User: Which surface does this nanobody cover on its target, a DUF86 domain-containing protein from Methanomicrobiales?

Target: MKTDKMFTLHIRDETLFLEENTKGLTFEKLDTDRVVQHFVQKSLEIIGEASKKLSDEQKAQCPAISWNSVSGMRDRLTHSYFDINWEIVWNVLQNDIQPLKKCILKIISANGWG

Starting nanobody: QVQLQESGGGLVQAGGSLRLSCAASGTSISRNRMGWYRQAPGKEREFVATITNASSTEYADSVKGRFTISRDNAKNTVYLQMNSLKPEDTAVYYCAVLKRVFGNPKLGADYWGQGTQVTVSS

Modelled complex:
Amino acid sequence: MKTDKMFTLHIRDETLFLEENTKGLTFEKLDTDRVVQHFVQKSLEIIGEASKKLSDEQKAQCPAISWNSVSGMRDRLTHSYFDINWEIVWNVLQNDIQPLKKCILKIISANGWG
Amino acid sequence: QVQLQESGGGLVQAGGSLRLSCAASGTSISRNRMGWYRQAPGKEREFVATITNASSTEYADSVKGRFTISRDNAKNTVYLQMNSLKPEDTAVYYCAVLKRVFGNPKLGADYWGQGTQVTVSS
Repeated sequence: MKTDKMFTLHIRDETLFLEENTKGLTFEKLDTDRVVQHFVQKSLEIIGEASKKLSDEQKAQCPAISWNSVSGMRDRLTHSYFDINWEIVWNVLQNDIQPLKKCILKIISANGWG
Repeated sequence: QVQLQESGGGLVQAGGSLRLSCAASGTSISRNRMGWYRQAPGKEREFVATITNASSTEYADSVKGRFTISRDNAKNTVYLQMNSLKPEDTAVYYCAVLKRVFGNPKLGADYWGQGTQVTVSS
């Protein structure tokens, strides 16, 4: 049985990966570079799937996060891989990864999972 | 530098209508979620409405069915159409930019306008 600990640590790992690997990224590179596009998409997919399975108890520790937006991100971007809104993805990278990471680290600390 | 300029506020009788405008500069509203908030005297600023860059909208329960948020990307302007106004809608209304996609708009926004007064008399 998979647990809140596992889902929390998966979100942590992906937010750390995105933060490290998008340092200095420009919108133009995100919009044109398939290597960047693929790893960003995969990391956001994992974050979204893990957040769907995370319990409401843990989510309540971070009321400033719209967990529905996190878990539903793929549907808000596009129905298919060829119609992704890279402007929305860019905003997530610039403005949302660090707050989500802070939330996840708070959950880890509160549960003693570190 | 992001700047937001609201206009269209004023005094209106209950049951009346107003249309607020918010002209943005220093950012493109086409790339951002935009919102309206309001603050009545002695109360905290509260969420009214948001519109995403894909034109999806969300409203506070107290204004659903009466208020409509919209945007005109060519004019870099966001609107709030307010119908069936009630005295409880009296407040300073603020336009806002929400840079965060995962942020809870009910808890705040990233950039704010100066506000425009709406007063609804009974």

Advisor: It covers a largely helical patch, where the target's nonpolar Val70, Met73, Ile88 and Val92 lie beside acidic Glu87 and Asp96. The binder's CDR3 makes most of the contacts, also reaching the target loop at Pro63 to Ser66. Numbering is sequential along each chain, without an antibody scheme. Every structure, gain, loss and tie here is a computed estimate, not a measurement.

User: What does T52V do in CDR2?

Advisor: Predicted affinity rises sharply, and this design becomes the incumbent. The binder's Thr52 only grazes target Arg76, whereas valine packs against target Ile88. Replacing a hydroxyl with a methyl keeps the shape and probably suits that nonpolar neighbor. Elsewhere, binder Ser30, Glu58 and Val101 gain hydrogen bonds to target Asn85, Ser66 and Ser69, respectively.

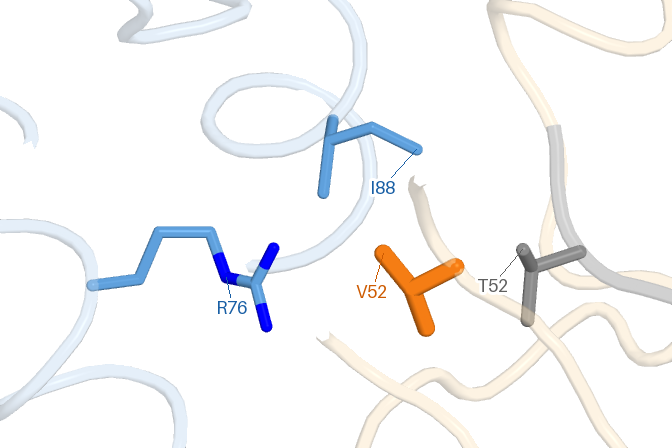
T52V beside target Arg76 and Ile88, with the old side chain gray, the new one orange and target residues blue. Throughout, dashed lines are the polar contacts of just the one model drawn; the description keeps to bonds found in a majority of the models.

User: What about V52I+S56G+V101L?

Advisor: This design is inferior to the incumbent by the score. The binder's Ile52 still meets target Ile88, Gly56 skims target Arg76, and Leu101 adds packing on target Ile88 and Asn91. However, the hydrogen bonds from binder Ser30 and Glu58 disappear. The larger side chains may shift the fit, though no single edit can be blamed.

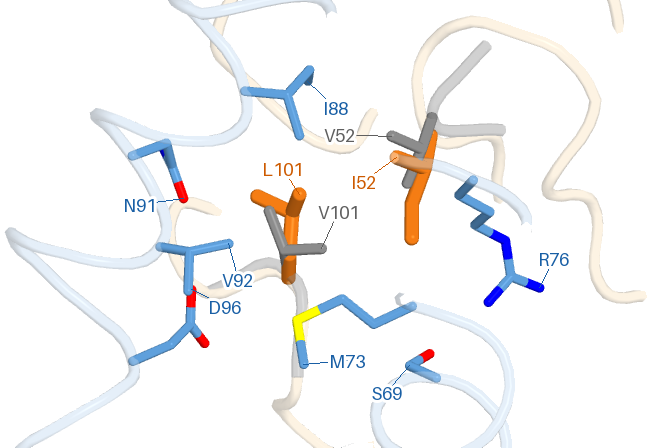
V101L and V52I with target residues including Arg76, Ile88, Asn91 and Val92.

User: And V52F?

Advisor: Predicted affinity falls. The ring keeps valine's contact with target Ile88 and extends to Ser69 and Met73. These added contacts don't explain the decline, but the ring may be too bulky to sit comfortably.

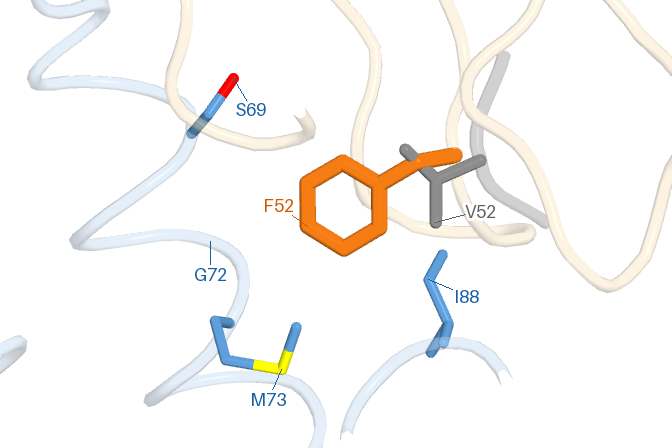
V52F among target Ser69, Gly72, Met73 and Ile88.

User: In CDR3, how does F102K fare?

Advisor: It is a far poorer predicted binder, with no reliable bound arrangement. The binder's Phe102 nestles among the target's Ser69, Val70, Met73, Val92, Asp96 and Leu100, while its backbone hydrogen-bonds to Ser66 and Asp96. Burying a charge in this largely nonpolar pocket is probably costly, even with an aspartate nearby.

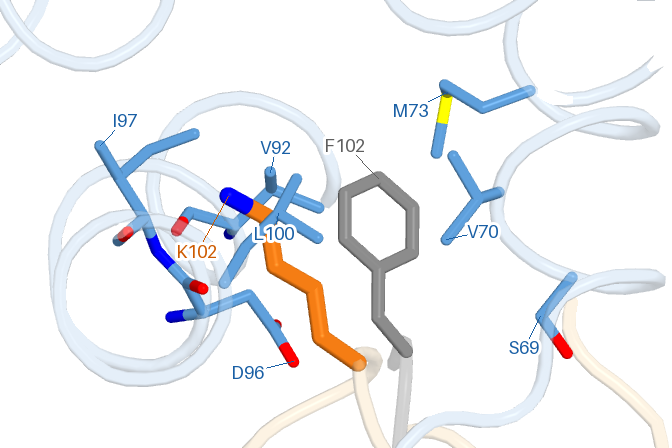
F102K laid onto the earlier pose, with target Val70, Met73, Val92, Asp96 and Leu100.

User: What happens with S55G+V101F+G103E?

Advisor: The combination is computed to be unfavorable. Binder position 55 loses its faint touch on target Arg76, Phe101 adds packing on target Ile88, and Glu103, like glycine, makes only marginal contact. Binder Arg31 loses its salt bridge to target Glu87, and the Ser30 and Glu58 hydrogen bonds go too. Extra packing apparently cannot make up for these losses.

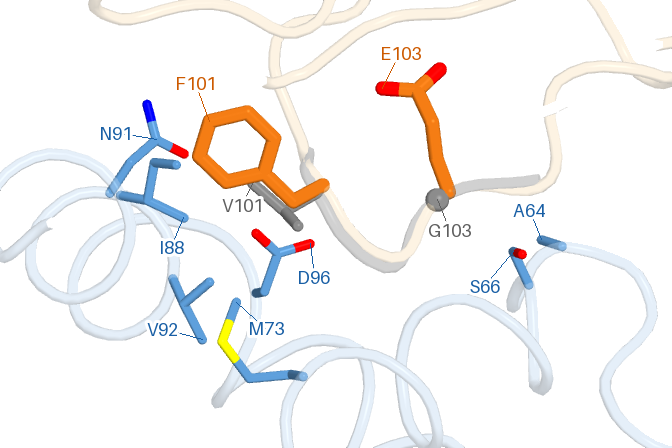
V101F and G103E with target residues including Ala64, Ser66, Ile88, Val92 and Asp96.

User: What does G103R do alone?

Advisor: It is inferior by the score. Like glycine, arginine merely brushes the target's Ala64, Ser66 and Asp96, forming no salt bridge. Binder Lys99 gains a backbone hydrogen bond to target Asn91, so the contacts leave the drop unexplained.

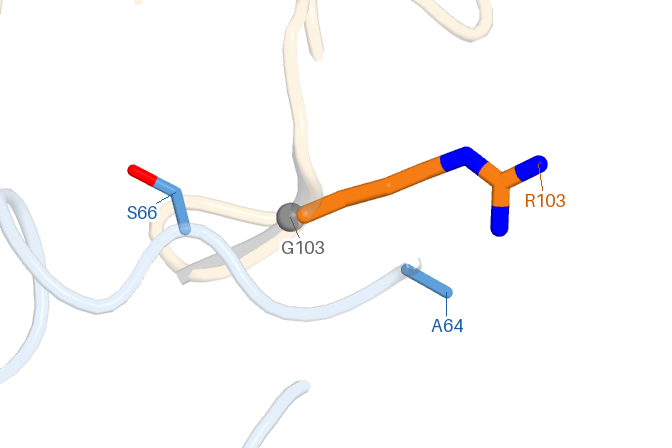
G103R near target Ala64 and Ser66.

User: And G103L?

Advisor: Predicted affinity falls here too. Leucine packs on target Ala64, binder Arg100 gains a salt bridge to target Asp96, and binder Lys99 again bonds to target Asn91. Since charged and nonpolar replacements both lose despite new contacts, the loop may need glycine's backbone freedom.

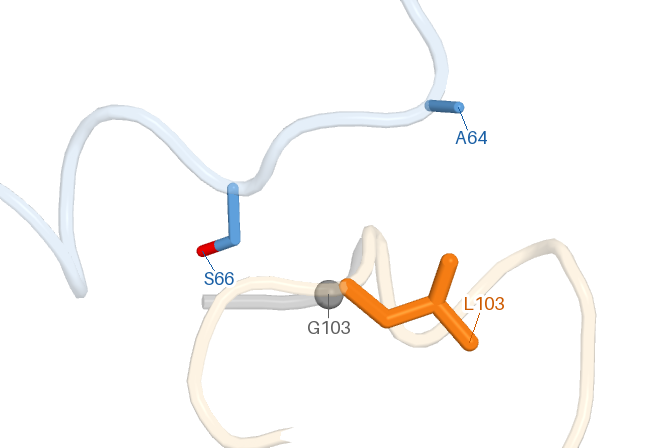
G103L near target Ala64 and Ser66.

User: How about K99P+F102G+N104D?

Advisor: This is computed to be strongly unfavorable, and the model cannot place the binder with confidence. In the incumbent, Lys99 bonds through its backbone to target Asn95, Phe102 fills the pocket, and Asn104 bonds to the backbone of target Pro63 and Ala64. Proline restricts the loop, glycine empties the pocket, and aspartate lacks asparagine's side-chain donor. Any of these could contribute.

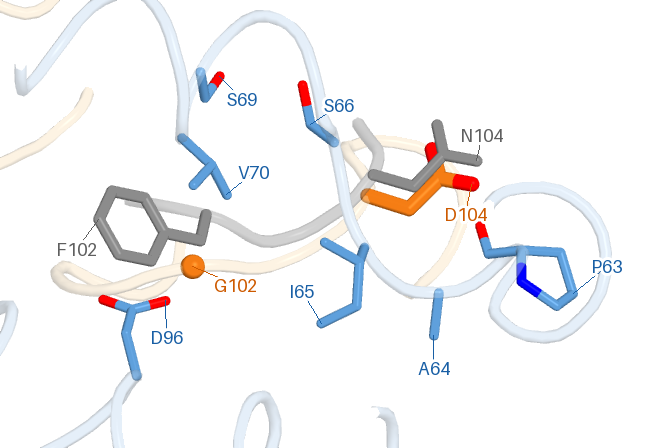
F102G and N104D laid onto the earlier pose, with target Pro63, Ala64, Ser66, Val70 and Asp96.

User: What comes of S56G+F102L?

Advisor: It is a better predicted binder and becomes the incumbent. The binder's Leu102 keeps the backbone bonds and the packing on target Ser69, Val70, Met73 and Asp96, giving up Val92 and Leu100. Binder Gly56 lightly touches target Asp75 and Arg76, where serine has no steady partner.

Binder Val101 loses its bond to target Ser69, but Val52 now packs on target Arg76, and binder Asn53 bonds to the backbone of target Arg76 and Thr78. CDR2 seems to settle closer, though neither edit can claim the gain alone.

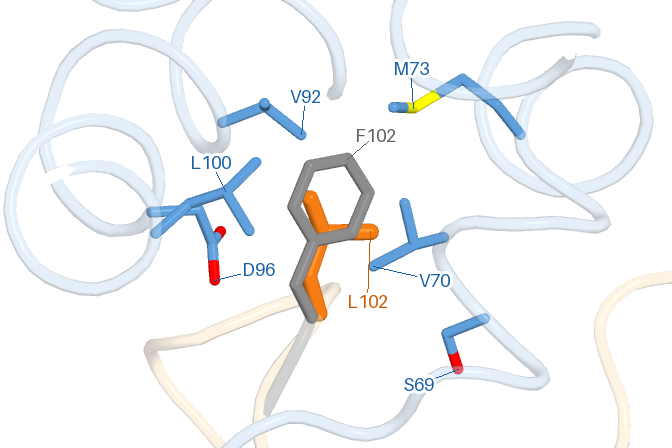
F102L with target Ser69, Val70, Met73, Val92, Asp96 and Leu100.

User: From there, what about N32Q+V52K?

Advisor: Predicted affinity falls steeply, and no trustworthy pose emerges. In the incumbent, Asn32 hardly meets target Ile88, while Val52 packs on both Ile88 and Arg76. Lysine would put a positive charge between a nonpolar side chain and another positive one. That is a plausible cause, but N32Q may share the blame.

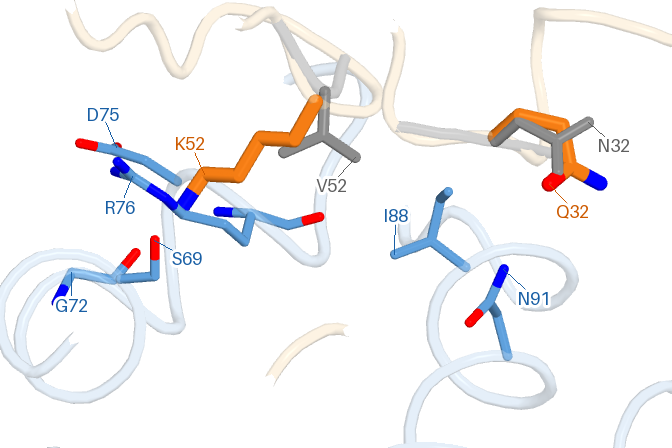
V52K and N32Q laid onto the earlier pose, with target Asp75, Arg76, Ile88 and Asn91.

User: And K99L+R100G+L102F?

Advisor: The score is about level, so the incumbent stays. Binder Leu99 packs on target Asn95 in place of a backbone bond. Binder Gly100 gives up arginine's packing on target Asp96 and Pro99 but bonds to Asn91, and the restored Phe102 reaches target Val92. Binder Asn53 shifts from target Thr78 and Asn85 toward Asp75 and Arg76. Gains and losses may cancel.

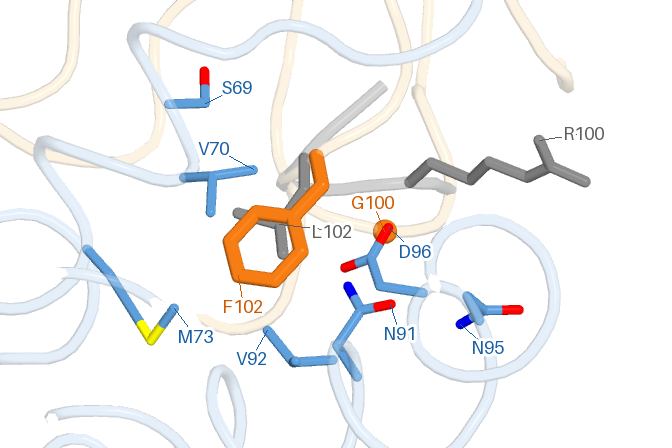
L102F and R100G with target residues including Val70, Met73, Asn91, Val92 and Asp96.

User: How does S30L+V52I+K99T compare?

Advisor: It is far inferior by the score. Binder Leu30 loses serine's backbone bond to target Asn85, Ile52 holds target Ile88 but lets go of Arg76, and Thr99 bonds to target Asn91 instead of Asn95. Binder Asn53 also loses contacts with target Thr78 and Asn85, suggesting that CDR1 and CDR2 both loosen.

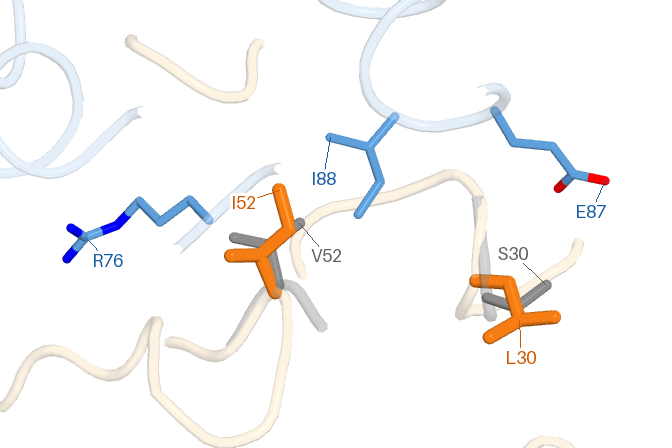
V52I and S30L with target Arg76, Glu87 and Ile88.

User: What does the charge reversal R31E do?

Advisor: Predicted affinity is essentially unchanged, and the incumbent stands. Like arginine, glutamate packs on target Glu87 and bonds through its backbone to target Asn91. The like charges now lie close, with no evident net penalty, perhaps because water screens them. Binder Asn53 trades contacts with target Thr78 and Asn85 for a bond to Asp75's backbone.

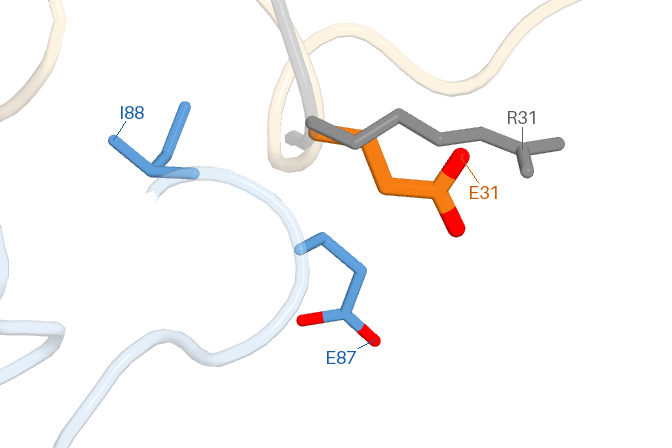
R31E beside target Glu87 and Ile88.

User: What about R33T+A54L+G56R?

Advisor: This design is a much poorer predicted binder. Binder positions 33 and 54 lose their fleeting contacts, with target Ser66 and Ser69 and with His79, respectively. Binder Arg56 packs on target Asp75 and bonds to its backbone, but binder Ser30 loses its bond to target Asn85, and Asn53 its packing on target Thr78 and Asn85. The new contact may come at the expense of the surrounding fit.

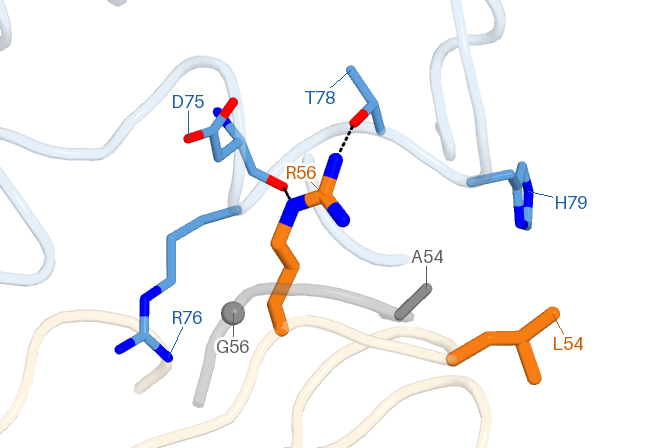
G56R and A54L with target Asp75, Arg76, Thr78 and His79.

User: And S55R?

Advisor: It is computed to be neutral and does not replace the incumbent. Serine only skims target Asp75, whereas arginine packs on it, forms a salt bridge and bonds to target Thr78. Binder Asn53 again swaps contacts with target Thr78 and Asn85 for Asp75's backbone, which may offset the well-matched charges.

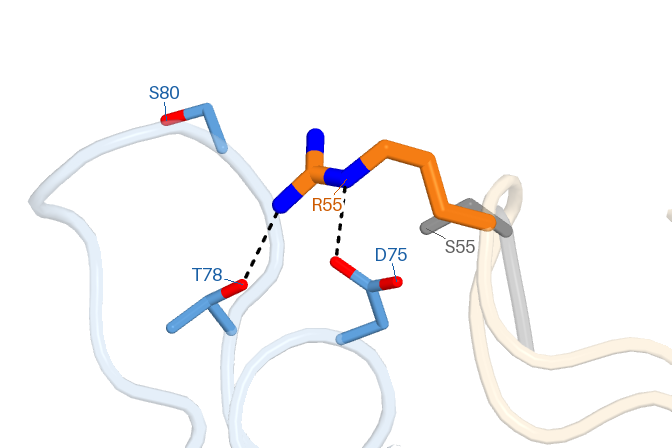
S55R with target Asp75, Thr78 and Ser80.

User: Back in CDR3, what does V101D do?

Advisor: Predicted affinity falls a long way. The binder's Val101 packs on target Arg76, Ile88 and Val92. Aspartate keeps the backbone bond to target Asp96 and adds one to Arg76, but loses that packing, and binder Ser30 and Asn53 lose their bonds to target Asn85. A carboxylate probably suits this nonpolar patch poorly, especially near Asp96.

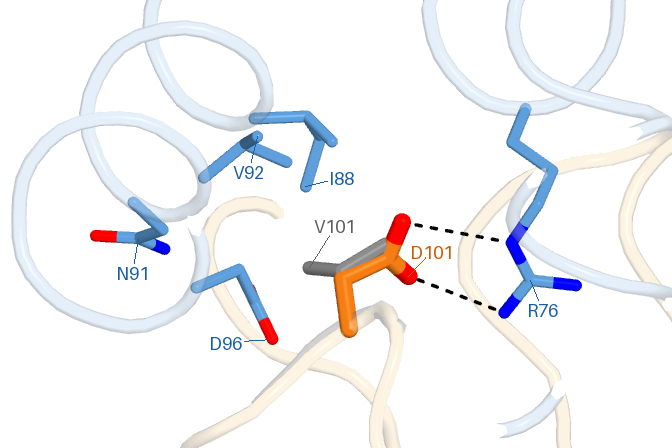
V101D with target Arg76, Ile88, Asn91, Val92 and Asp96.

User: And L102K?

Advisor: It is computed to be highly unfavorable, leaving the pose uncertain. Leucine's packing on target Val70 and Met73 has no dependable counterpart. As with F102K, the likely trouble is a charge entering a nonpolar pocket.

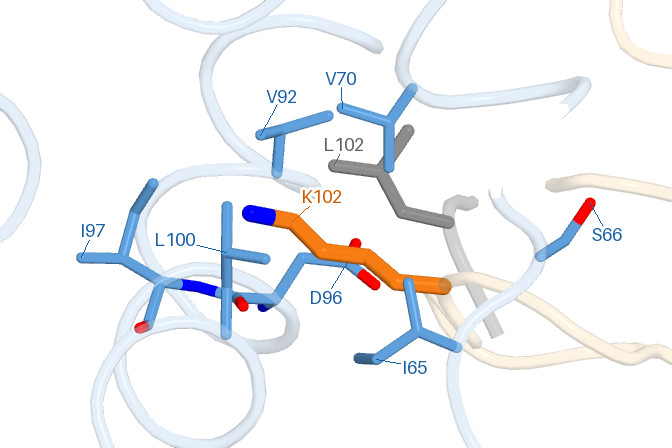
L102K laid onto the earlier pose, with target Ser66, Val70, Val92, Asp96 and Leu100.

User: How does V52I fare by itself?

Advisor: It is greatly inferior by the score. Isoleucine keeps target Ile88 but loses Arg76. Binder Asn53 loses its bonds to the backbone of target Arg76 and Thr78, and binder Ser30 its bond to target Asn85. New contacts, including binder Arg31 on target Phe27 and Trp90, do not compensate. One extra carbon seems enough to displace CDR2.

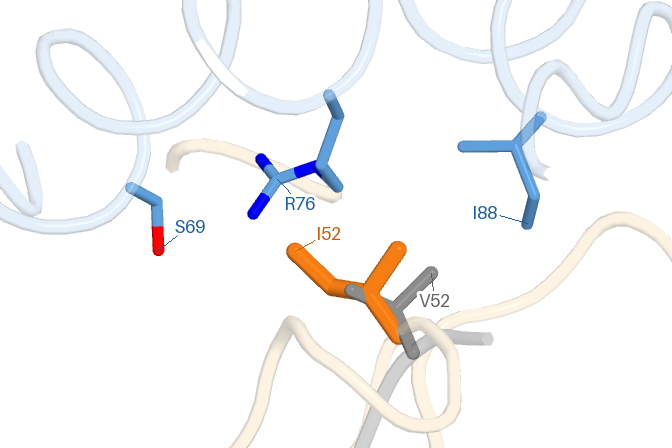
V52I with target Ser69, Arg76 and Ile88.

User: What about S30T+R31E+S55R?

Advisor: Predicted affinity rises, making this design the incumbent. Binder Thr30 retains the backbone bond to target Asn85, Glu31 still rests against target Glu87, and Arg55 forms its salt bridge with target Asp75. This time binder Asn53 keeps its contacts with target Thr78 and Asn85. R31E and S55R are each neutral alone, so the gain could come from S30T or from the combination.

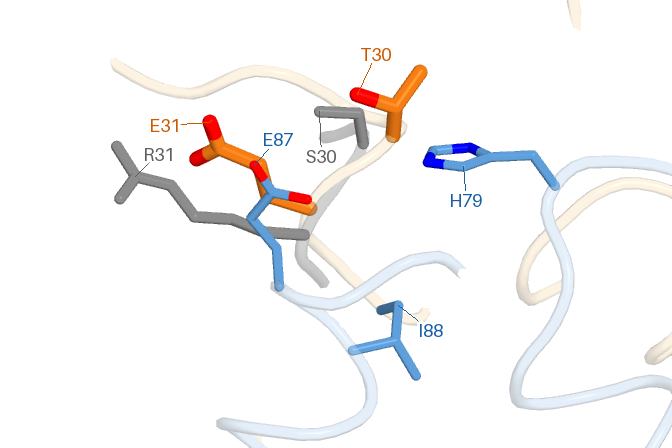
R31E and S30T with target His79, Glu87 and Ile88.

User: Which design is best overall?

Advisor: This latest one, carrying S30T+R31E+T52V+S55R+S56G+F102L. It is a far better predicted binder than the start, with a confidently modelled interface.

Its sequence: QVQLQESGGGLVQAGGSLRLSCAASGTSITENRMGWYRQAPGKEREFVATIVNARGTEYADSVKGRFTISRDNAKNTVYLQMNSLKPEDTAVYYCAVLKRVLGNPKLGADYWGQGTQVTVSS

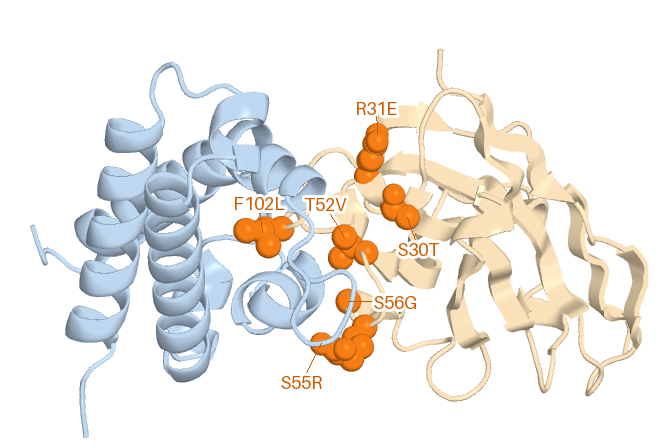
The whole final complex, with the target pale blue, the binder pale orange and side chains that differ from the start as orange spheres.

User: So what does this target want from a binder?

Advisor: The predictions favor nonpolar side chains of the right size at the core. Binder position 52 does best with valine against target Arg76 and Ile88. Position 101 suits valine against target Ile88 and Val92, and position 102 takes leucine or phenylalanine against target Val70 and Met73.

Around that core, they favor keeping binder Gly103 and the hydrogen bonds from binder position 30 to target Asn85, Asn53 to target Arg76, Thr78 and Asn85, and CDR3 to target Pro63, Ala64, Ser66 and Asp96. Binder Thr30, Glu31, Arg55 and Gly56 are supported only in combinations, and position 31 tolerates either charge.

They disfavor isoleucine or phenylalanine at binder position 52, aspartate at 101, lysine at 102 and large side chains at 103. An added contact is no guarantee of higher predicted affinity, particularly when neighboring hydrogen bonds are lost.